# Computed Nanobody Interfaces on Acylphosphatase

The target was acylphosphatase from Gammaproteobacteria; the sequence shown may be one domain of it.

Target sequence: MQKKAINCIVSGRVQGVGFRMSTSQQCKLLGLKGWVRNLDNGNVEVYVCGDQNLLIQIHKWLLHGPSLAKVINVECVNTDYQEYEDFSIR

Starting nanobody, numbered sequentially along the chain: EVQLVESGGGLVQPGGSLRLSCAASGGDANLNNAGWFRQAPGKEREFVAAINTRRGLTAYADSVKGRFTISADNSKNTAYLQMNSLKPEDTAVYYCAKKRKGEFADWGQGTLVTVSS

Structure prediction before any mutation:
Amino acid sequence: MQKKAINCIVSGRVQGVGFRMSTSQQCKLLGLKGWVRNLDNGNVEVYVCGDQNLLIQIHKWLLHGPSLAKVINVECVNTDYQEYEDFSIR
Amino acid sequence: EVQLVESGGGLVQPGGSLRLSCAASGGDANLNNAGWFRQAPGKEREFVAAINTRRGLTAYADSVKGRFTISADNSKNTAYLQMNSLKPEDTAVYYCAKKRKGEFADWGQGTLVTVSS
Repeated sequence: MQKKAINCIVSGRVQGVGFRMSTSQQCKLLGLKGWVRNLDNGNVEVYVCGDQNLLIQIHKWLLHGPSLAKVINVECVNTDYQEYEDFSIR
Repeated sequence: EVQLVESGGGLVQPGGSLRLSCAASGGDANLNNAGWFRQAPGKEREFVAAINTRRGLTAYADSVKGRFTISADNSKNTAYLQMNSLKPEDTAVYYCAKKRKGEFADWGQGTLVTVSS
């Protein structure tokens, strides 16, 4: 399976609702690597790399997020693959 | 060196149920972090379900959520996929997978599920 990477910007009510922790849990469960962080503008940024089919799965999950989130938009772009050993919260 | 063997596939009518099993043996045979994938004719292999038994977490593809349940029995080194309310679209070869170093890396040979009226 070919490894790829996406960078996603998640907007809405997405900070302070467990979004980063839940994203980390989902990515680890799916076997995806990378990181997630809060942005100063209130958005969440996710870099995730791994199998293309699993990247599709996490992209779909980000459209909804955890139960307390209200996701308005998720914009993902293909980006350069970088090797990570785990998935971290930044 | 770990070996994964799927079983339980077969022919079933729409609306029916099947339970797939995945037995692990050899090396590090635990299935604390297991997954199920499937591949229909002419399509890429797709994610179905994953489980982390120690953290009590599961994930499902949207197409199977509410109908399929992944579980594992650590005493038997066996993972299961309970498939209810089967549809023709669920017809595929189903693969069990186990993680190494956080990625699905060990795979079984697959078991065929055919859902046909």

Every structure and every verdict on binding below was computed from predicted models; nothing was measured in a laboratory.

## CDR3 position 104, facing target L30

The first design carried L57Y/F104N. In the starting nanobody, which served as the first current lead, L57 in CDR2 packed against target Q25, and F104 in CDR3 packed against target L30. The double edit was predicted to impair binding severely, and the starting design remained the current lead. The model no longer settled on a definite arrangement of the two proteins. Small, polar asparagine probably suits nonpolar L30 poorly, but the contribution of L57Y could not be separated.

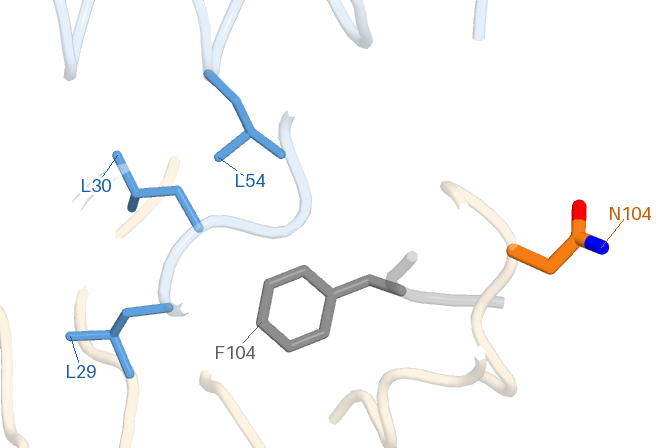
Close-up of F104N laid onto the earlier design's pose, with the old side chain in gray, the new one in orange and target residues L29, L30 and L54 in blue. Each close-up shows one of several predicted models, with close polar atoms joined by dashes; the text follows the consensus of the predictions, so the two can differ.

The next design made a single edit, F104G, which removed the side chain resting on target L30. By the calculation it was strongly disfavored, and the current lead stood. Again no reliable placement emerged. Glycine has no side chain to cover L30, which is the likely reason.

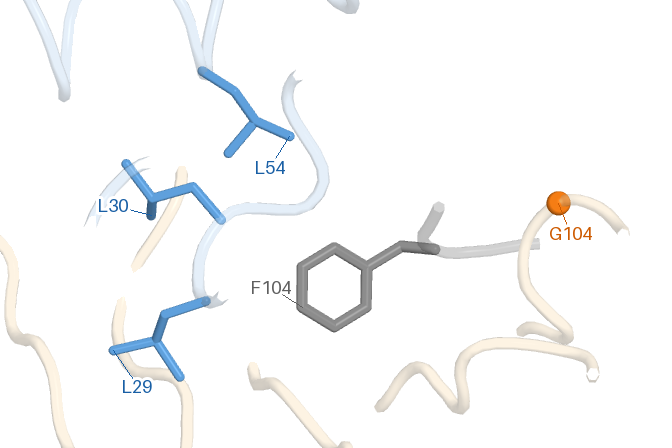
Close-up of F104G laid onto the earlier design's pose, with target residues L29, L30 and L54.

N52F/F104I followed. N52, in CDR2, only grazed target L29, while F104 made the same contact with L30 as before. This pair was predicted to bind far worse, so the current lead was unchanged. The predicted complex lost its definition, and from this design alone neither edit could be singled out.

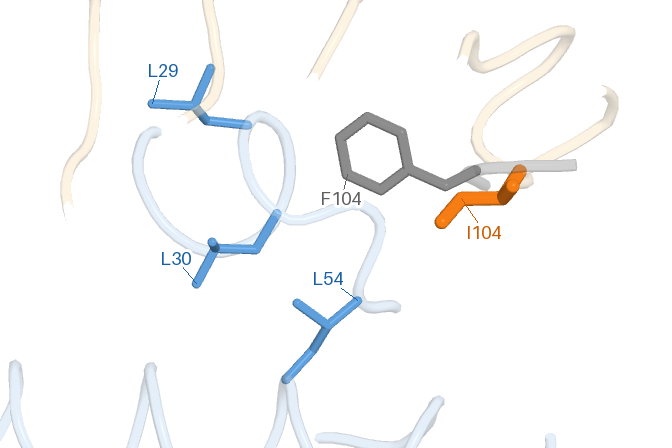
Close-up of F104I, from the design that also carried N52F, laid onto the earlier design's pose, with target residues L29, L30 and L54.

F104I was then tested alone, with N52 restored and the same packing on target L30 at stake. The single edit was predicted to be strongly deleterious, and it was not carried forward. The binding pose was again uncertain. Since isoleucine is also nonpolar, the missing feature may be the aromatic ring rather than nonpolar character as such.

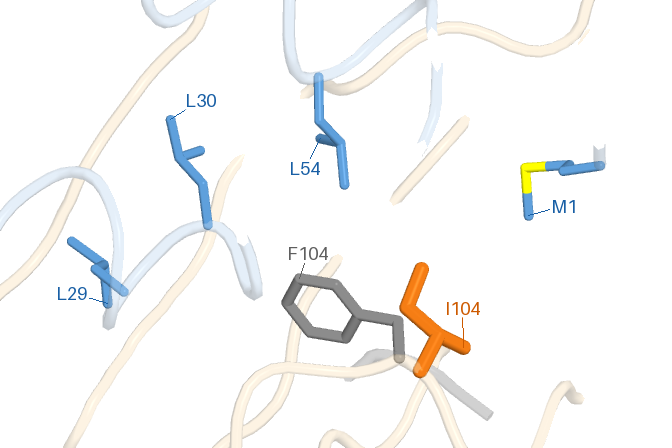
Close-up of F104I as a single edit, laid onto the earlier design's pose, with target residues M1, L29, L30 and L54.

L57I/F104K changed both the CDR2 residue on target Q25 and the CDR3 residue on target L30. Binding was predicted to be much worse, and the current lead held. No dependable interface was modelled. A charged lysine is a poor match for nonpolar L30, though L57I may also have contributed.

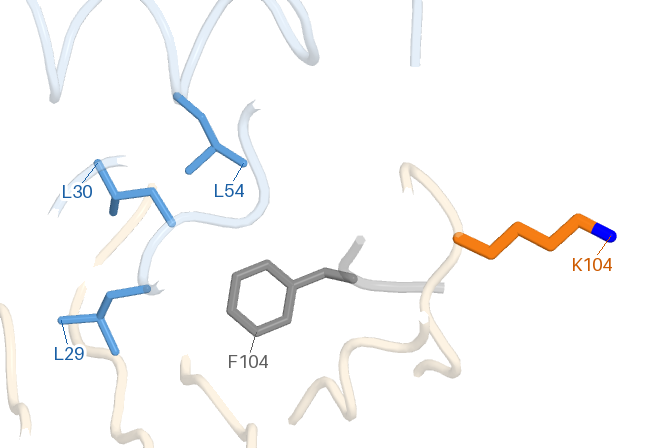
Close-up of F104K laid onto the earlier design's pose, with target residues L29, L30 and L54.

## CDR3 positions 99 and 103, near target K28 and K3

The next edit, K99Y, lay at the start of CDR3. The K99 side chain hydrogen-bonded to the backbone of target K28 and L29. Replacing it was predicted to impair binding by a wide margin, leaving the current lead in place. The model gave no trustworthy pose. Tyrosine is bulky and aromatic where a flexible polar chain had been, and that change of shape may not be accommodated.

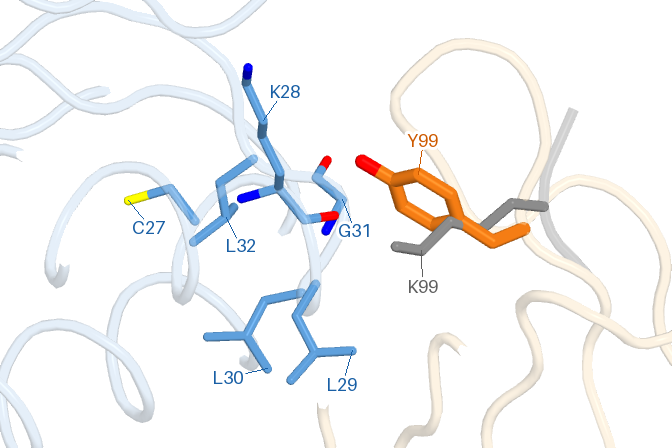
Close-up of K99Y laid onto the earlier design's pose, with target residues C27, K28, L29, L30, G31 and L32.

T58H/E103L paired a CDR2 edit with one in CDR3. T58 made only slight contact with target Q26 and L29; E103 formed a salt bridge with target K3. The calculation strongly disfavored the combination, and the current lead was kept. The two chains were not placed with any confidence. Leucine cannot replace the negative charge that paired with K3, a plausible cause, but the effect of T58H was not isolated.

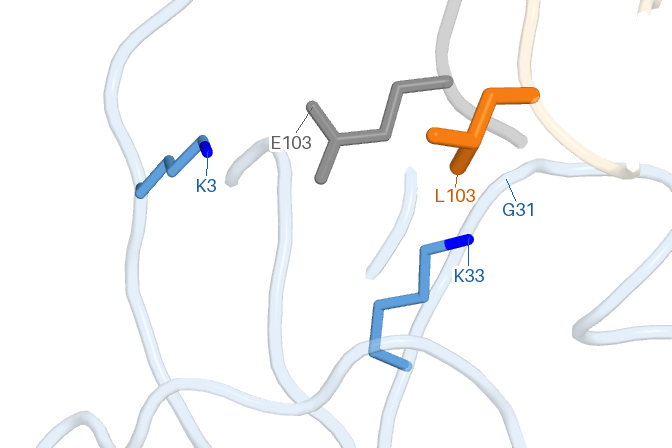
Close-up of E103L, with target residues K3, G31 and K33.

## CDR2 positions 52 and 59, against target L29

N52G altered the CDR2 residue that just brushed target L29. This edit was predicted to improve binding, and the design became the current lead. G52 touched L29 as lightly as N52 had. Elsewhere, L57 moved its packing from target Q25 to L29, K99 kept its hydrogen bond to the L29 backbone but lost the one to K28, and a backbone hydrogen bond to target N53 passed from R45 to F47. Removing a polar side chain beside a nonpolar leucine may have helped, but the contacts do not settle the matter.

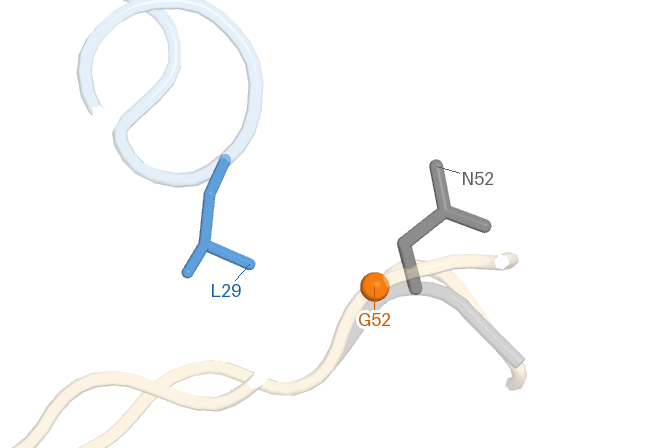
Close-up of N52G, with target residue L29.

With G52 in place, the next design introduced A59D. A59, also in CDR2, packed on target L29. The edit was predicted to be highly deleterious, and the G52 design stayed the current lead. The modelled pose could not be relied on. A negative charge facing nonpolar L29 is the simplest explanation.

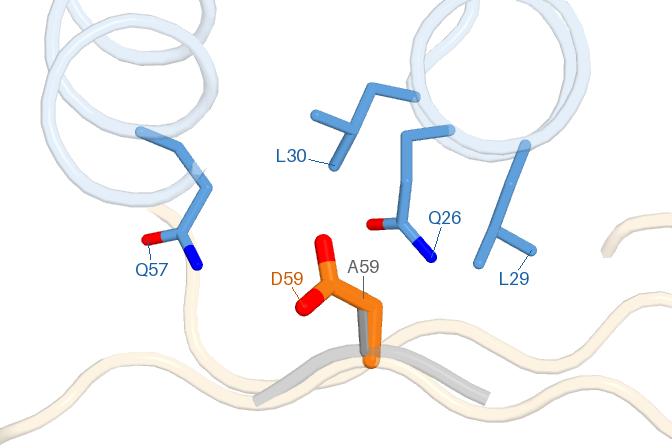
Close-up of A59D laid onto the earlier design's pose, with target residues Q26, L29, L30 and Q57.

## CDR3 along target residues K28 to K33

K99R/K101H changed two CDR3 residues. K99 hydrogen-bonded through its side chain to the backbone of target L29, while K101 used its own backbone to hydrogen-bond to target K33. The pair was predicted to bind worse, though the pose held together, and the current lead was retained. R99 reached the backbone of both K28 and L29 and also packed on L29; H101 kept the backbone bond to K33. The F47 backbone bond to target N53 disappeared. These mostly preserved contacts do not clearly explain the decline, nor do they assign it to one edit.

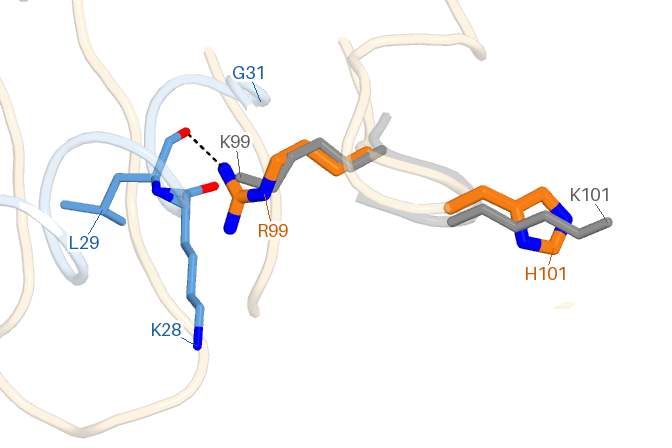
Close-up of K99R and K101H, with target residues K28, L29 and G31.

K99Q then tested a different side chain at the position that bonded to the L29 backbone. It was predicted to be beneficial, and Q99 joined G52 in the current lead. The glutamine side chain hydrogen-bonded to the backbone of target K28 and L29, and R45 regained its backbone bond to N53. Glutamine may work because it keeps polar contact without placing a positive charge near K28.

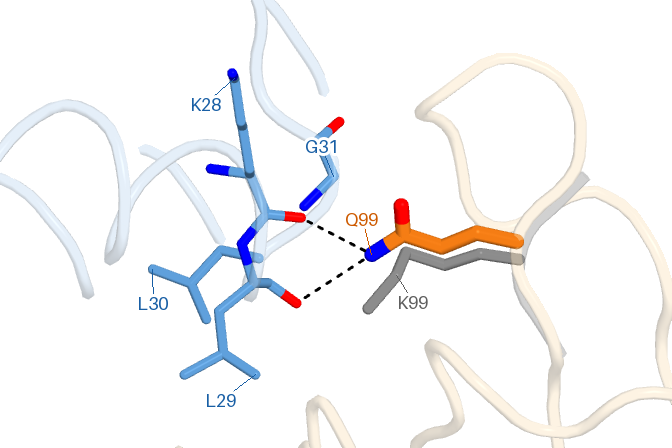
Close-up of K99Q, with target residues K28, L29, L30 and G31.

F104Y returned to the residue that packed on target L30, and in this lead on L54 as well. The outcome was predicted to be neutral, so the edit was not carried forward. Y104 packed on L30 and G31 and added a side-chain hydrogen bond to the L29 backbone, but contact with L54 was lost, as were the R45 backbone bond to N53 and the A59 packing on L29. Tyrosine retains the aromatic ring, and the gains and losses may roughly cancel.

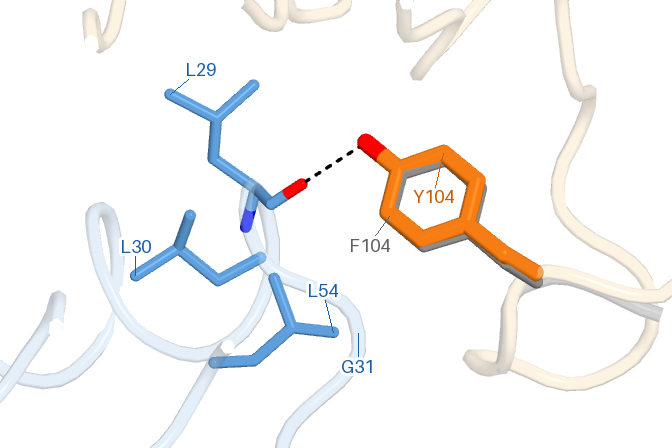
Close-up of F104Y, with target residues L29, L30, G31 and L54.

The following design carried G102L. This CDR3 glycine lay lightly against target G31, L32 and K33. Binding was predicted to suffer greatly, and the current lead did not change. The model failed to converge on a clear interface. Leucine is much larger than glycine, so crowding is a reasonable inference.

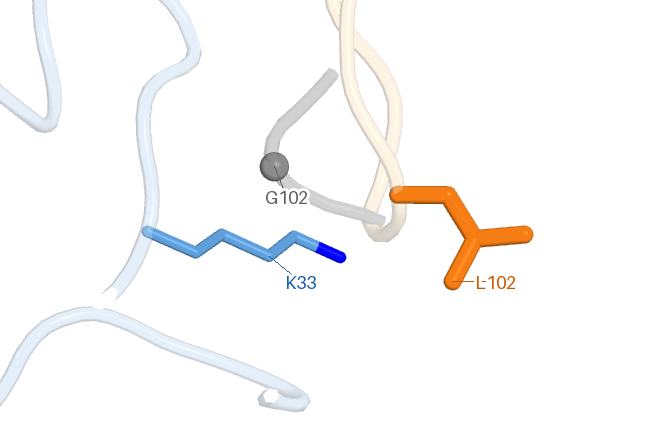
Close-up of G102L laid onto the earlier design's pose, with target residue K33.

## CDR2 and CDR1 around target K28 and L29

G52L placed a larger nonpolar side chain where G52 made slight contact with target L29. The calculation neither favored nor disfavored it, and G52 was kept. L52 touched L29 no more than glycine had. Added size without added contact fits the flat result.

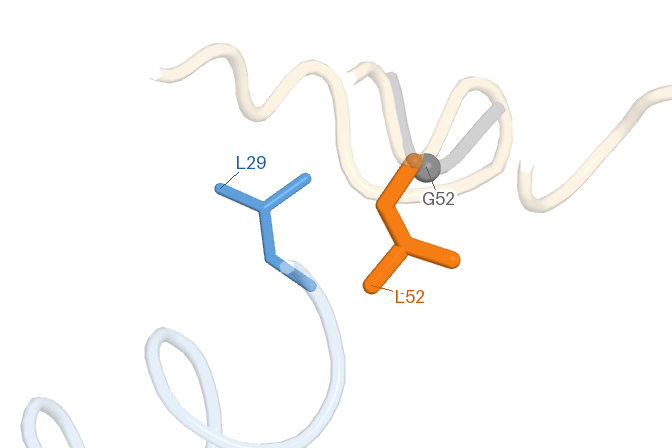
Close-up of G52L, with target residue L29.

I51F/A59D combined two CDR2 edits. I51 barely met target L29, and A59 packed on it. The design was predicted to bind much worse, leaving the current lead unchanged. Here the nanobody adopted a different pose: F51 skimmed target M21, while D59 packed on target R20 and I89 and formed a salt bridge with R20. The acid found a positive partner, but only away from the original interface; the roles of the two edits remained unresolved.

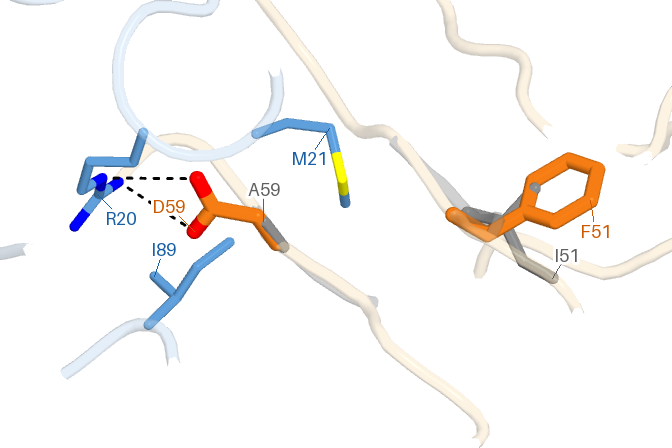
Close-up of A59D and I51F, with the old binder laid onto the new pose and target residues R20, M21 and I89.

N33R/A59F joined an edit in CDR1 to one in CDR2. N33 had slight contact with target K28; A59 packed on target L29. Together they were predicted to improve binding, and both were carried forward. R33 packed on K28, while F59 packed on Q26, L29, L30, Q57 and W61, despite the loss of backbone hydrogen bonds from R45 to N53 and from Y60 to Q57. The broad aromatic surface of F59 is a likely contributor, but the benefit was not divided between the edits.

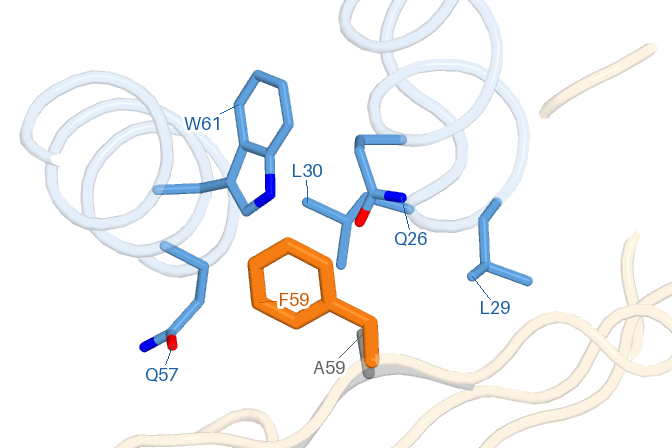
Close-up of A59F, with target residues Q26, L29, L30, Q57 and W61.

R33Q/F104V changed the new CDR1 residue on target K28 and the CDR3 phenylalanine on target L30. The pair was predicted to impair binding drastically, and the current lead survived. No firm pose remained. Valine is smaller than phenylalanine and lacks its ring, which may account for much of the loss, although R33Q was not tested separately.

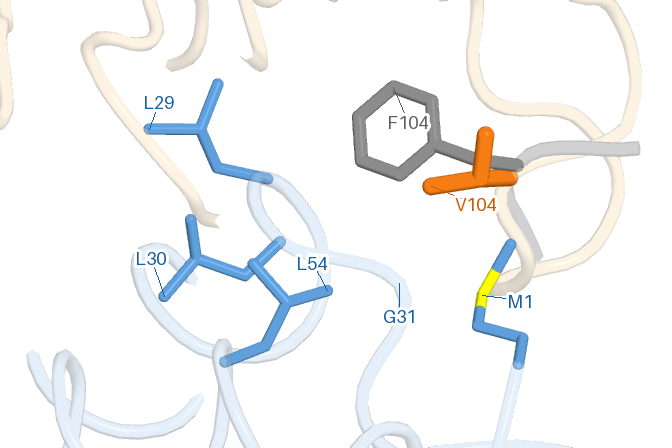
Close-up of F104V, with target residues M1, L29, L30, G31 and L54.

A50S altered a small CDR2 residue packed on target L29. It was predicted to be severely deleterious, so A50 was retained. The interface could not be modelled with confidence. Serine is similar in size but more polar, a possible mismatch with L29, though so large an effect is not fully explained by the contacts.

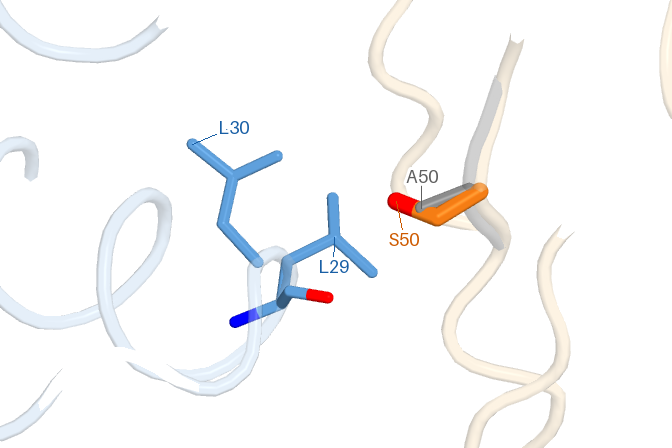
Close-up of A50S laid onto the earlier design's pose, with target residues L29 and L30.

## The selected complex

The overall best design carried N33R/N52G/A59F/K99Q and was predicted to bind far better than the starting nanobody.

Selected nanobody sequence: EVQLVESGGGLVQPGGSLRLSCAASGGDANLNRAGWFRQAPGKEREFVAAIGTRRGLTFYADSVKGRFTISADNSKNTAYLQMNSLKPEDTAVYYCAKQRKGEFADWGQGTLVTVSS

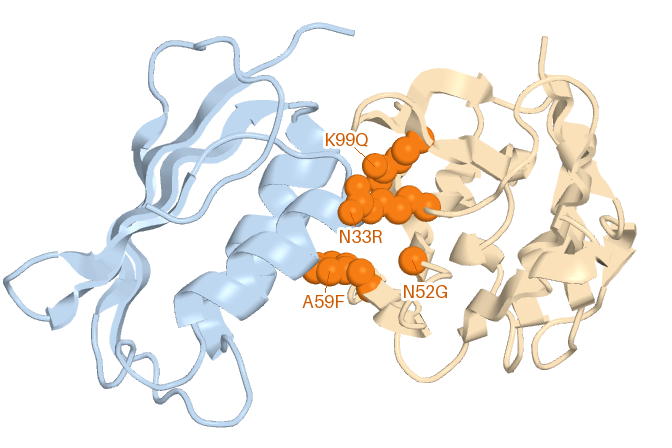
The whole final complex, with the target in pale blue, the binder in pale orange and the side chains that differ from the start shown as orange spheres.

## What this target wants from a binder

The predictions favor a nonpolar, largely aromatic surface against target L29, L30 and L54. Binder position 104 should carry an aromatic side chain: phenylalanine and tyrosine scored alike, whereas glycine and isoleucine failed alone, and asparagine, lysine and valine failed in combinations. Position 59 appears to suit phenylalanine, with the caveat that it arrived alongside N33R; aspartate there should be avoided. Position 50 is best left as alanine.

At position 99, the predictions favor glutamine, whose side chain bonds to the backbone of target K28 and L29. Tyrosine was strongly disfavored, and arginine was less favorable when paired with K101H. Glycine should stay at 102. An acid at 103 is worth keeping, since it pairs with target K3 and, in the best design, K33 too, although its replacement was tested only together with T58H.

Position 52 tolerates glycine or leucine, both predicted to be better there than asparagine. Arginine at 33 packs on target K28, but its own value remains untested, as does that of any edit at 57.